The target is a fumarylacetoacetase-like C-terminal domain-containing protein from Sinomicrobium sp., possibly a single domain of it: MEVVLKISKGGKYIREENAGKHFDEIGLGIDFTARDLQSKLKEKGLPWELAKGFDGSAVISEFFKKEDFDLQNLNFSLIKNKEKVQEGNTSLMLFRPENIIAFVSRYFTLRTGDLIFTGTPKGVGKISENDILEAYLEDQKVLDLRIQ

The starting design is a 72-residue minibinder: NPFIEYLKDNFPGSYDPDDLPDVPLILIQEIEEPNGLTIRTYIDEDGNRYIIVYDEDGRILMMIKIYRELFQ

Structure prediction before any mutation:
């Protein structure tokens, strides 16, 4: 599960000190083990468009104004079947949003509406059919989904 | 580039091959950095971009996914 940045202003060669001017909103995204889950969705004829948004296996929360959170110290967590299976804090990220925006924009032009997945803590474990996933930004539930 | 040198020195892990996208990717850009890292940009059929950083041994050090919102 990853913090997702929604780009509000495009650009190329964005400096780290200016990166904050290029996104106003954040969310959470869950990128499943694409090979297994994606194949099951397609094989069973389930509506894979509910998981579509990107590579056909990612789900993204609604977006929130970044001002509503302290991006220097933001807790996020993933609950699977009422057990916390992933936990992170932006203060522990090796690459902060500013670093990622500056890096990405060196290689192609960002545009308004682009969504950047910032990376995930490892150790989510296996995701199986009928699992219930709930994702939190601080104490706010932002994703609630059942794996089919 | 300080960020690229930081990656080489401080990101020792490689991605699991199973973490790679299971969709067709087209290489649209390859840049070799002076420190021996290779940066490849791929695009999928929906226009989403993947920036993948390789070390000198071809191990994946980092993958950043950029998805483009569908407009109406």
């Amino acid at each position: 599960m990853e913090v997702v940045l929604k780009i509000s202003k495009g650009g190329k060669y964005i400096r780290e000190e200016n990166a904050g001017k290029h996104f106003d909103e954040i969310g959470l995204g869950i990128d499943f083990t694409a090979r297994d889950l994606q194949s099951k969705l397609k094989e069973k004829g389930l509506p894979w468009e509910l998981a579509k948004g990107f590579d056909g296996s990612a789900v993204i929360s609604e977006f929130f104004k970044k001002e509503d959170f302290d991006l220097q110290n933001l807790n996020f967590s993933l609950i699977k079947n009422k057990e916390k299976v992933q936990e992170g804090n932006t203060s522990l990220m090796l690459f902060r949003p500013e670093n990622i925006i500056a890096f990405v924009s060196r290689y192609f032009t960002l545009r308004t509406g682009d969504l950047i997945f910032t990376g995930t803590p490892k150790g989510v474990g296996k995701i199986s059919e009928n699992d219930i996933l709930e994702a939190y930004l601080e104490d706010q539930k932002v994703l609630d989904l059942r794996i089919q | 580039n300080p960020f690229i040198e930081y990656l080489k020195d401080n990101f020792p892990g490689s991605y699991d091959p199973d973490d790679l996208p299971d969709v067709p990717l087209i290489l649209i850009q390859e840049i070799e950095e002076p420190n021996g890292l290779t940066i490849r940009t791929y695009i999928d059929e929906d226009g989403n971009r993947y920036i993948i950083v390789y070390d000198e041994d071809g191990r994946i050090l980092m993958m950043i996914k950029i998805y483009r919102e569908l407009f109406q």

The site centers on a target helix bearing Ile100, Phe103, Val104 and Tyr107, flanked by loop residues Leu94, Phe95 and Phe108. The binder covers this largely nonpolar surface with its helix and sheet, and its fourth strand forms backbone hydrogen bonds with target Leu115 and Phe117. All structures and binding effects here are computed, not measured.

Each design makes one swap in the parent, the best binder so far. Only a swap that improves the prediction is carried forward.

## Design 1: Tyr6Leu

Tyr6, on the binder's helix, rests against target Leu94. Think of Tyr6Leu as neutral for predicted binding. The binder shifts, the leucine touches target Leu94 and Phe95, and binder Asn10 also reaches Leu94. Either side chain appears adequate for this nonpolar loop.

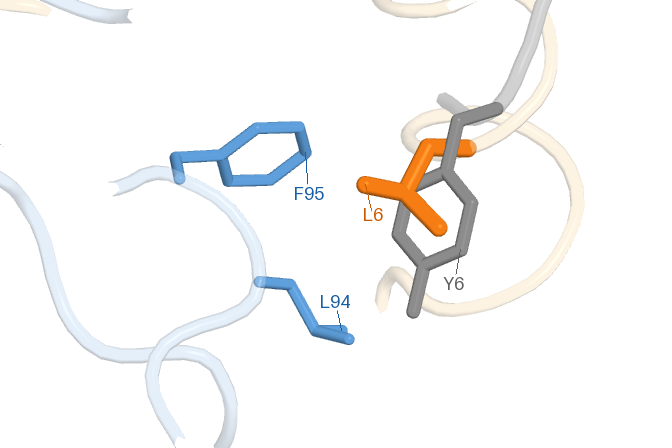
Tyr6Leu beside target Leu94 and Phe95, with the parent laid onto the new pose (old side chain gray, new orange, target residues blue). Here and below, any dashes link polar atoms that lie close in one sampled model; the description keeps to bonds found in a majority of the models.

## Design 2: Leu7Phe

The next helix residue, Leu7, contacts target Phe95. With Leu7Phe, the modelled complex seems just as tightly bound. The pose moves, but the larger ring finds only the same partner.

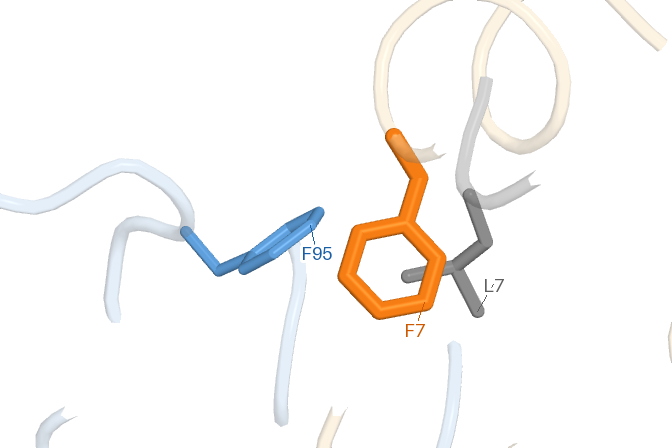
Leu7Phe next to target Phe95.

## Design 3: Ile31Asp

Ile31, in the binder's first strand, lies against target Tyr107. For Ile31Asp, the predicted effect on binding is neutral. Aspartate keeps that contact in a shifted pose, and binder Lys65 gains a salt bridge to target Glu2. Tolerance of a charge suggests that position 31 is not deeply buried.

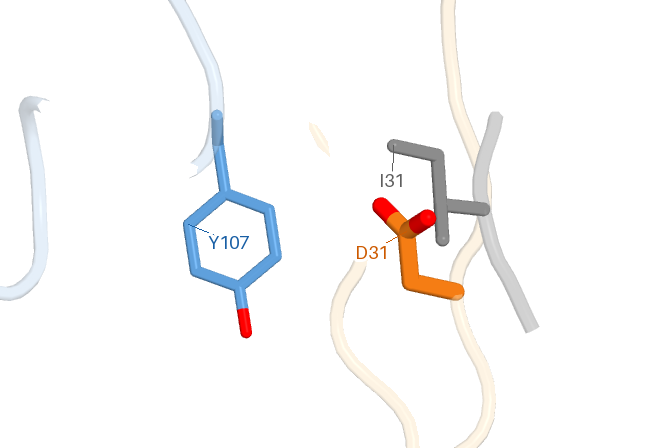
Ile31Asp with target Tyr107.

## Design 4: Ile4Leu

Ile4, on the binder's helix, has no consistent contact with the target. Think of Ile4Leu as an upgrade to predicted binding. Leucine reaches target Phe103, probably because it branches farther from the backbone, and it also generally suits a helix better than isoleucine does. This design becomes the parent.

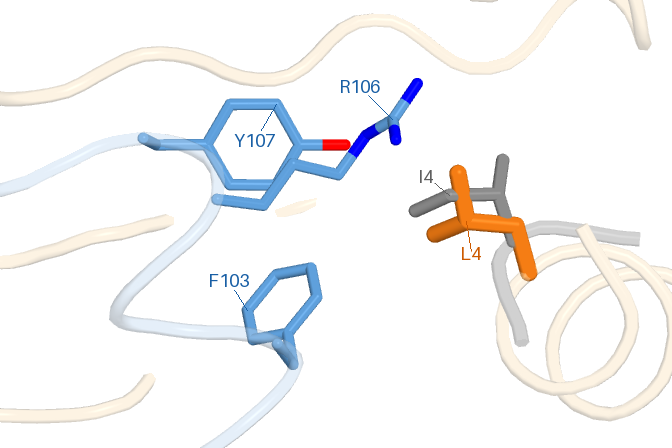
Ile4Leu with target Phe103, Arg106 and Tyr107.

## Design 5: Tyr67Phe

Tyr67, in the binder's fourth strand, touches target Leu115 and pairs with its backbone. With Tyr67Phe, the complex is expected to hold about as tightly. The backbone hydrogen bond survives, the ring meets target Ala58 and Phe117, and binder Lys65 forms a salt bridge with target Glu2. The hydroxyl seems dispensable in this parent.

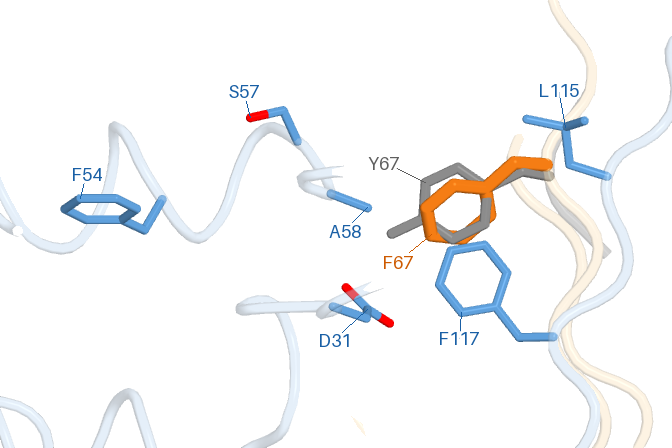
Tyr67Phe among target residues including Ala58, Leu115 and Phe117.

## Design 6: Asp46Pro

Asp46 sits in a binder loop without a lasting partner on the target. The computed verdict on Asp46Pro is neutral. Proline finds no partner either, and the loop apparently accepts its rigidity.

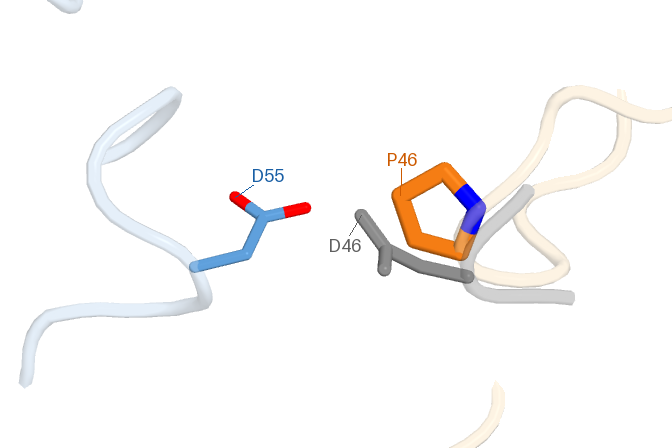
Asp46Pro with target Asp55.

## Design 7: Phe3Tyr

Phe3, on the binder's helix, nestles among target Phe95, Asn99 and Phe103. Think of Phe3Tyr as a downgrade to predicted binding. The pose changes, and the ring leaves target Asn99 and Phe103 to lie against Leu94 and Phe95. The added hydroxyl probably fits poorly in this mostly nonpolar spot. Phe3 stays.

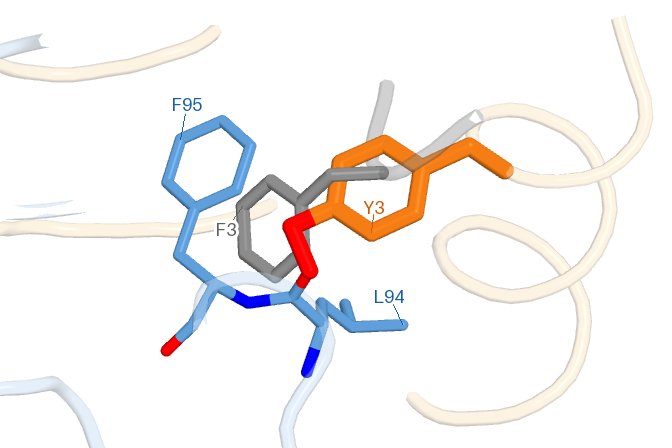
Phe3Tyr beside target Leu94 and Phe95, with the parent laid onto the new pose.

## Design 8: Leu4Ala

The parent's Leu4 leans on target Phe103. With Leu4Ala, the modelled complex seems more loosely bound. Alanine loses the contact, and although binder Tyr6 picks up target Leu94, that does not compensate. Of isoleucine, leucine and alanine, only leucine reaches target Phe103, which likely explains its advantage.

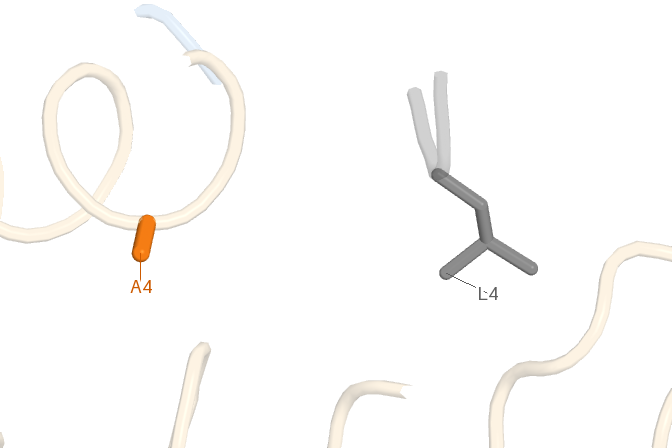
Leu4Ala, with the parent laid onto the new pose and no target residue near enough to draw.

## Design 9: Ile51Met

Ile51, in the binder's third strand, meets target Phe103 and Val104. For Ile51Met, the predicted effect on binding is neutral. Methionine keeps both and extends to target Tyr107 and Phe108. The cost of ordering a flexible side chain may cancel the benefit of its wider reach.

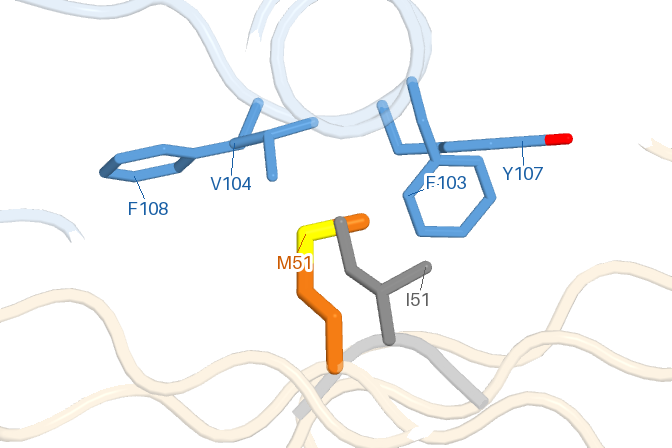
Ile51Met with target Phe103, Val104, Tyr107 and Phe108.

## Design 10: Gln29Phe

Gln29, in the binder's first strand, hydrogen-bonds to the backbone of target Tyr107. Think of Gln29Phe as leaving predicted binding about where it is. Phenylalanine gives up the bond and only grazes that residue, so the bond probably contributes little.

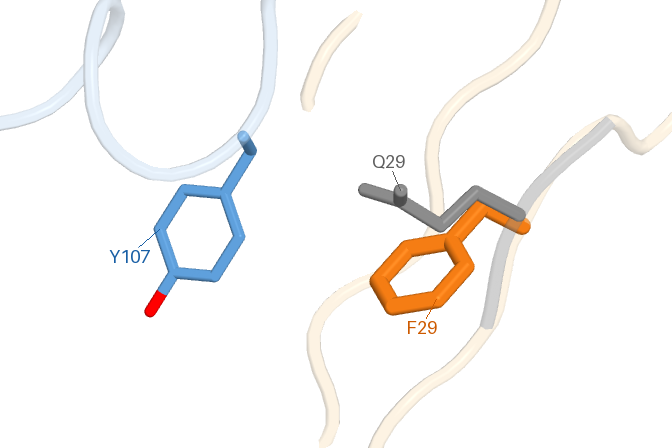
Gln29Phe near target Tyr107.

## Design 11: Glu33Asp

Glu33, on the same binder strand, forms a salt bridge with target Arg106 and both touches and hydrogen-bonds to target Tyr107. With Glu33Asp, the complex is predicted to be more loosely bound. Aspartate holds none of these contacts. It has the same charge but is one methylene shorter, so reach is the likely problem.

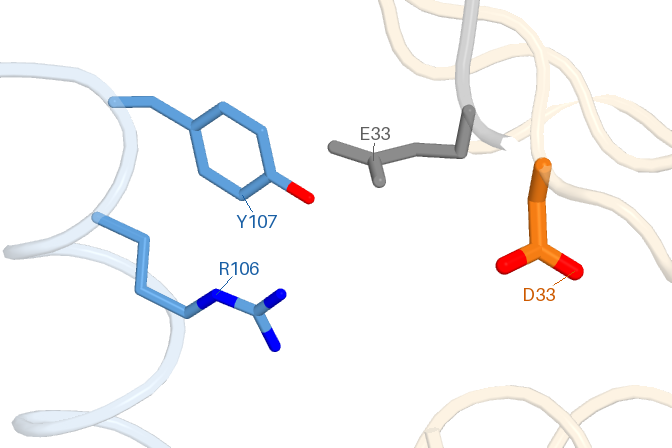
Glu33Asp with target Arg106 and Tyr107.

## Design 12: Met62Tyr

Met62, in the binder's fourth strand, contacts target Phe95 and Phe103. The computed verdict on Met62Tyr is neutral. Tyrosine touches target Leu94 and Phe103. Binder Phe3 and Leu7 lose target Phe95, while binder Phe3, Tyr6 and Ile64 gain target Leu94, Met93 and Ile116, respectively. The packing seems rearranged without net benefit.

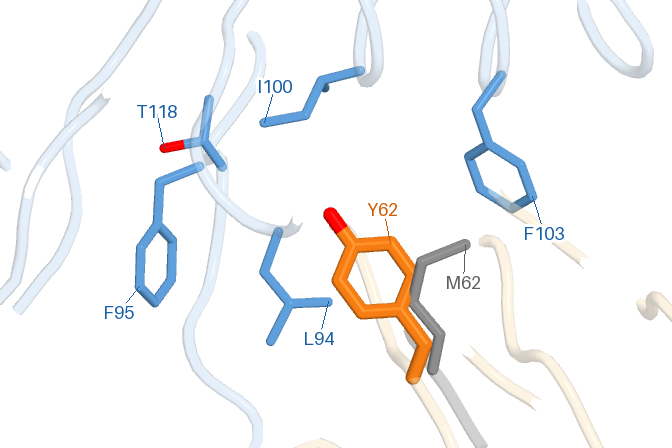
Met62Tyr among target residues including Leu94, Phe95 and Phe103.

## Design 13: Phe3His

Binder Phe3 still lies against target Phe95, Asn99 and Phe103. Think of Phe3His as a step down in predicted binding. In a shifted pose, histidine keeps target Phe95 and Asn99 but loses Phe103, as do binder Val53 and Met62. Both tyrosine and histidine give up that ring, suggesting that this position favors a wholly nonpolar aromatic side chain.

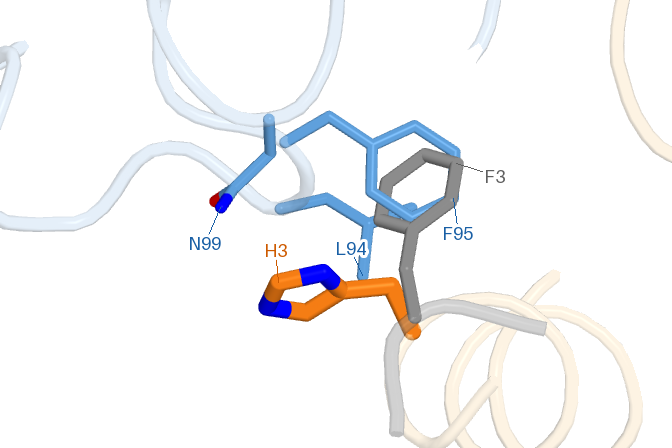
Phe3His beside target Leu94, Phe95 and Asn99, with the parent laid onto the new pose.

## Design 14: Ile39Leu

Ile39, in the binder's second strand, touches target Phe103 and Tyr107. With Ile39Leu, the modelled complex seems less tightly bound. Leucine retains both partners, and binder Tyr15 gains target Pro121. However, binder Gln29, Glu33 and Val53 lose their respective links to target Tyr107, Arg106 and Phe103. Isoleucine branches at the beta carbon, a shape that suits strands, and losing that branch may unsettle its neighbors.

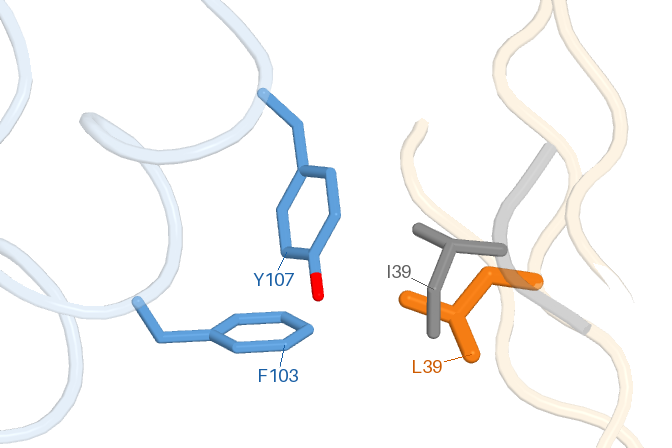
Ile39Leu with target Phe103 and Tyr107.

## Design 15: Arg49Asn

Arg49, in the binder's third strand, lies along target Phe108. For Arg49Asn, the predicted effect on binding is neutral. Asparagine makes the same contact, so neither length nor charge seems essential here in this parent.

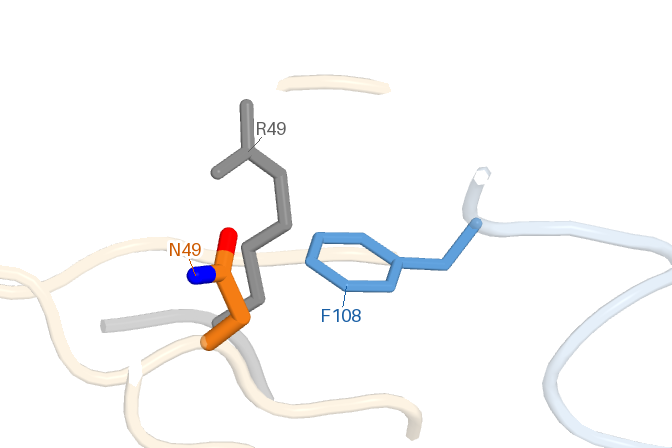
Arg49Asn next to target Phe108.

## Design 16: Ile31Val

Binder Ile31 rests on target Tyr107. Think of Ile31Val as neutral for predicted binding. Valine preserves the contact, as aspartate does, which again points to a permissive position.

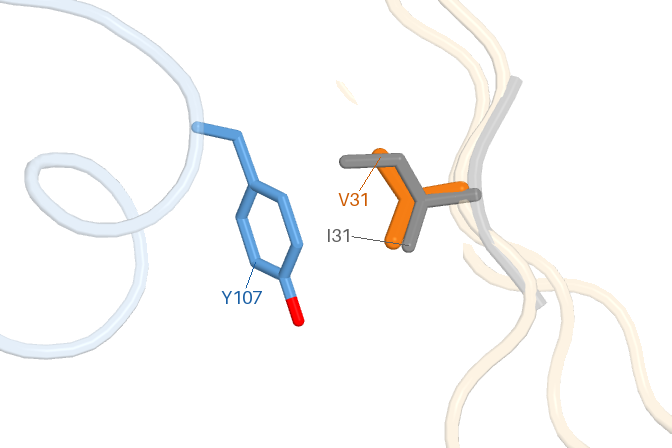
Ile31Val beside target Tyr107.

## Design 17: Arg68Met

Arg68, just past the binder's fourth strand, touches target Phe108, hydrogen-bonds to the backbone of target Thr109 and forms a salt bridge with target Asp114. It also presses against the like-charged target Arg111. With Arg68Met, the modelled complex seems more tightly bound.

Methionine only brushes target Gly113 and Asp114, but the binder resettles. Its Tyr6 replaces its Phe11 against target Leu94 and Phe95, its Thr41 reaches target Tyr107, and its Gln29 loses the hydrogen bond to that residue. Relief of charge repulsion or the new packing may be responsible, though the contacts alone do not settle the cause. The new parent carries Ile4Leu/Arg68Met.

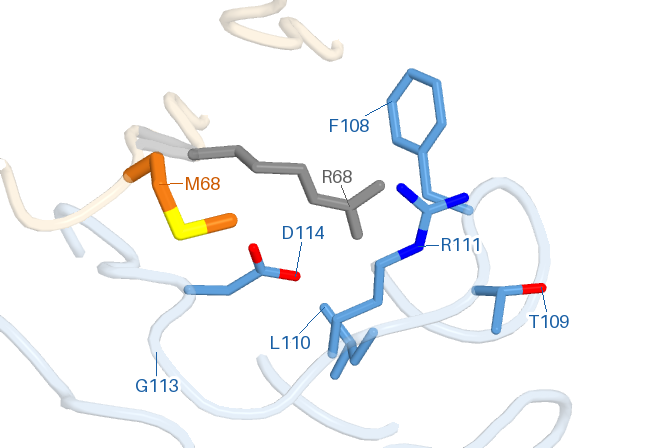
Arg68Met among target residues including Phe108, Arg111, Gly113 and Asp114.

## Design 18: Ile39Val

In this parent, binder Ile39 touches only target Tyr107. The computed verdict on Ile39Val is favorable. Valine has the same partner, so the contacts do not explain the gain. One possibility is that it fits more easily while keeping the beta branch that leucine lacks. The swap is carried forward.

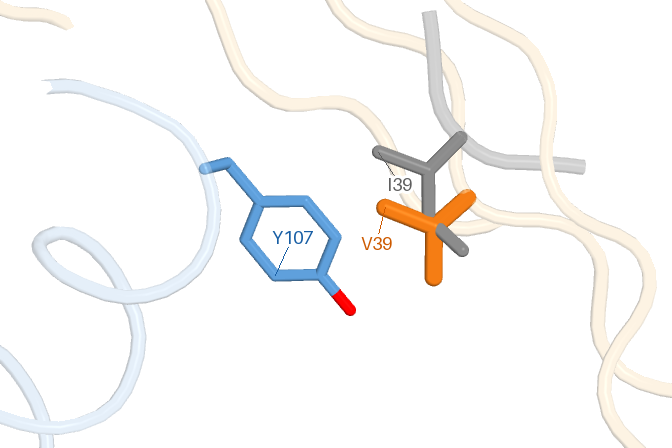
Ile39Val next to target Tyr107.

## Design 19: Val39Tyr

Binder Val39 sits against target Tyr107. Think of Val39Tyr as a large downgrade to predicted binding. Tyrosine meets target Phe103 instead, the pose shifts, and binder Phe3 loses target Phe95, Asn99 and Phe103. The bulky ring probably pushes that part of the binder's helix off its site. Val39 stays.

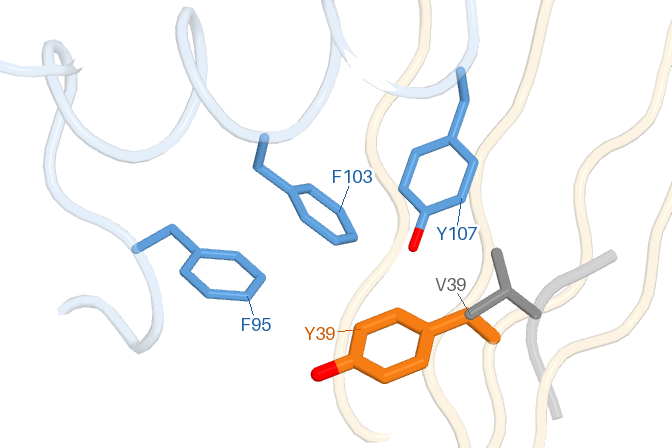
Val39Tyr with target Phe95, Phe103 and Tyr107.

## What the target wants

The best design carries Ile4Leu/Ile39Val/Arg68Met: NPFLEYLKDNFPGSYDPDDLPDVPLILIQEIEEPNGLTVRTYIDEDGNRYIIVYDEDGRILMMIKIYMELFQ

It is predicted to bind far better than the starting design, and its interface is modelled with confidence.

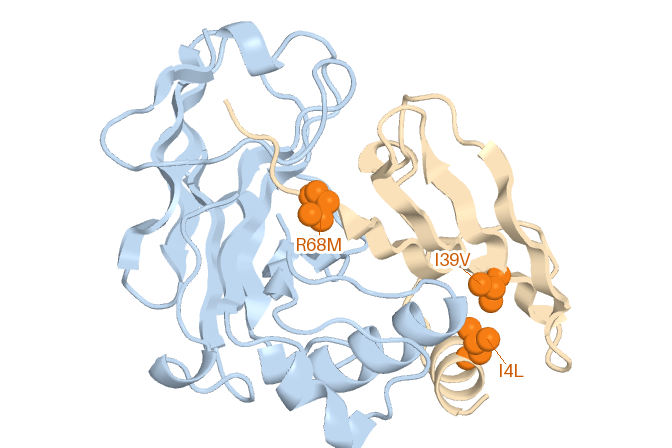
The whole final complex, with the target pale blue, the binder pale orange and the side chains changed by Ile4Leu/Ile39Val/Arg68Met as orange spheres.

The predictions favor well-fitted nonpolar cover over target Phe95, Phe103, Tyr107 and Phe108. On the binder's helix, that means phenylalanine at position 3 and leucine at 4, both reaching target Phe103. In the sheet, position 39 does best with small, beta-branched valine. Binder Ile51, Val53, Ile64 and Ile66 extend the nonpolar face, while Lys65 and Tyr67 pair with the target's backbone, although of these only positions 51 and 67 are tested.

At binder position 68, near target Arg111, the predictions prefer methionine to arginine. This is no general ban on positive charge, since binder Arg49 ends up near the same residue, in a salt bridge with target Asp114. Glutamate is favored over aspartate at binder position 33 in the parent tested, though it has no regular contact in the final complex.

The predictions argue against polar rings at binder position 3, alanine at 4, and leucine or especially tyrosine at 39. Positions 6, 7, 29, 31, 46, 49, 51, 62 and 67 accept the swaps tried without gain, so touching more of the target is not by itself enough to improve predicted binding.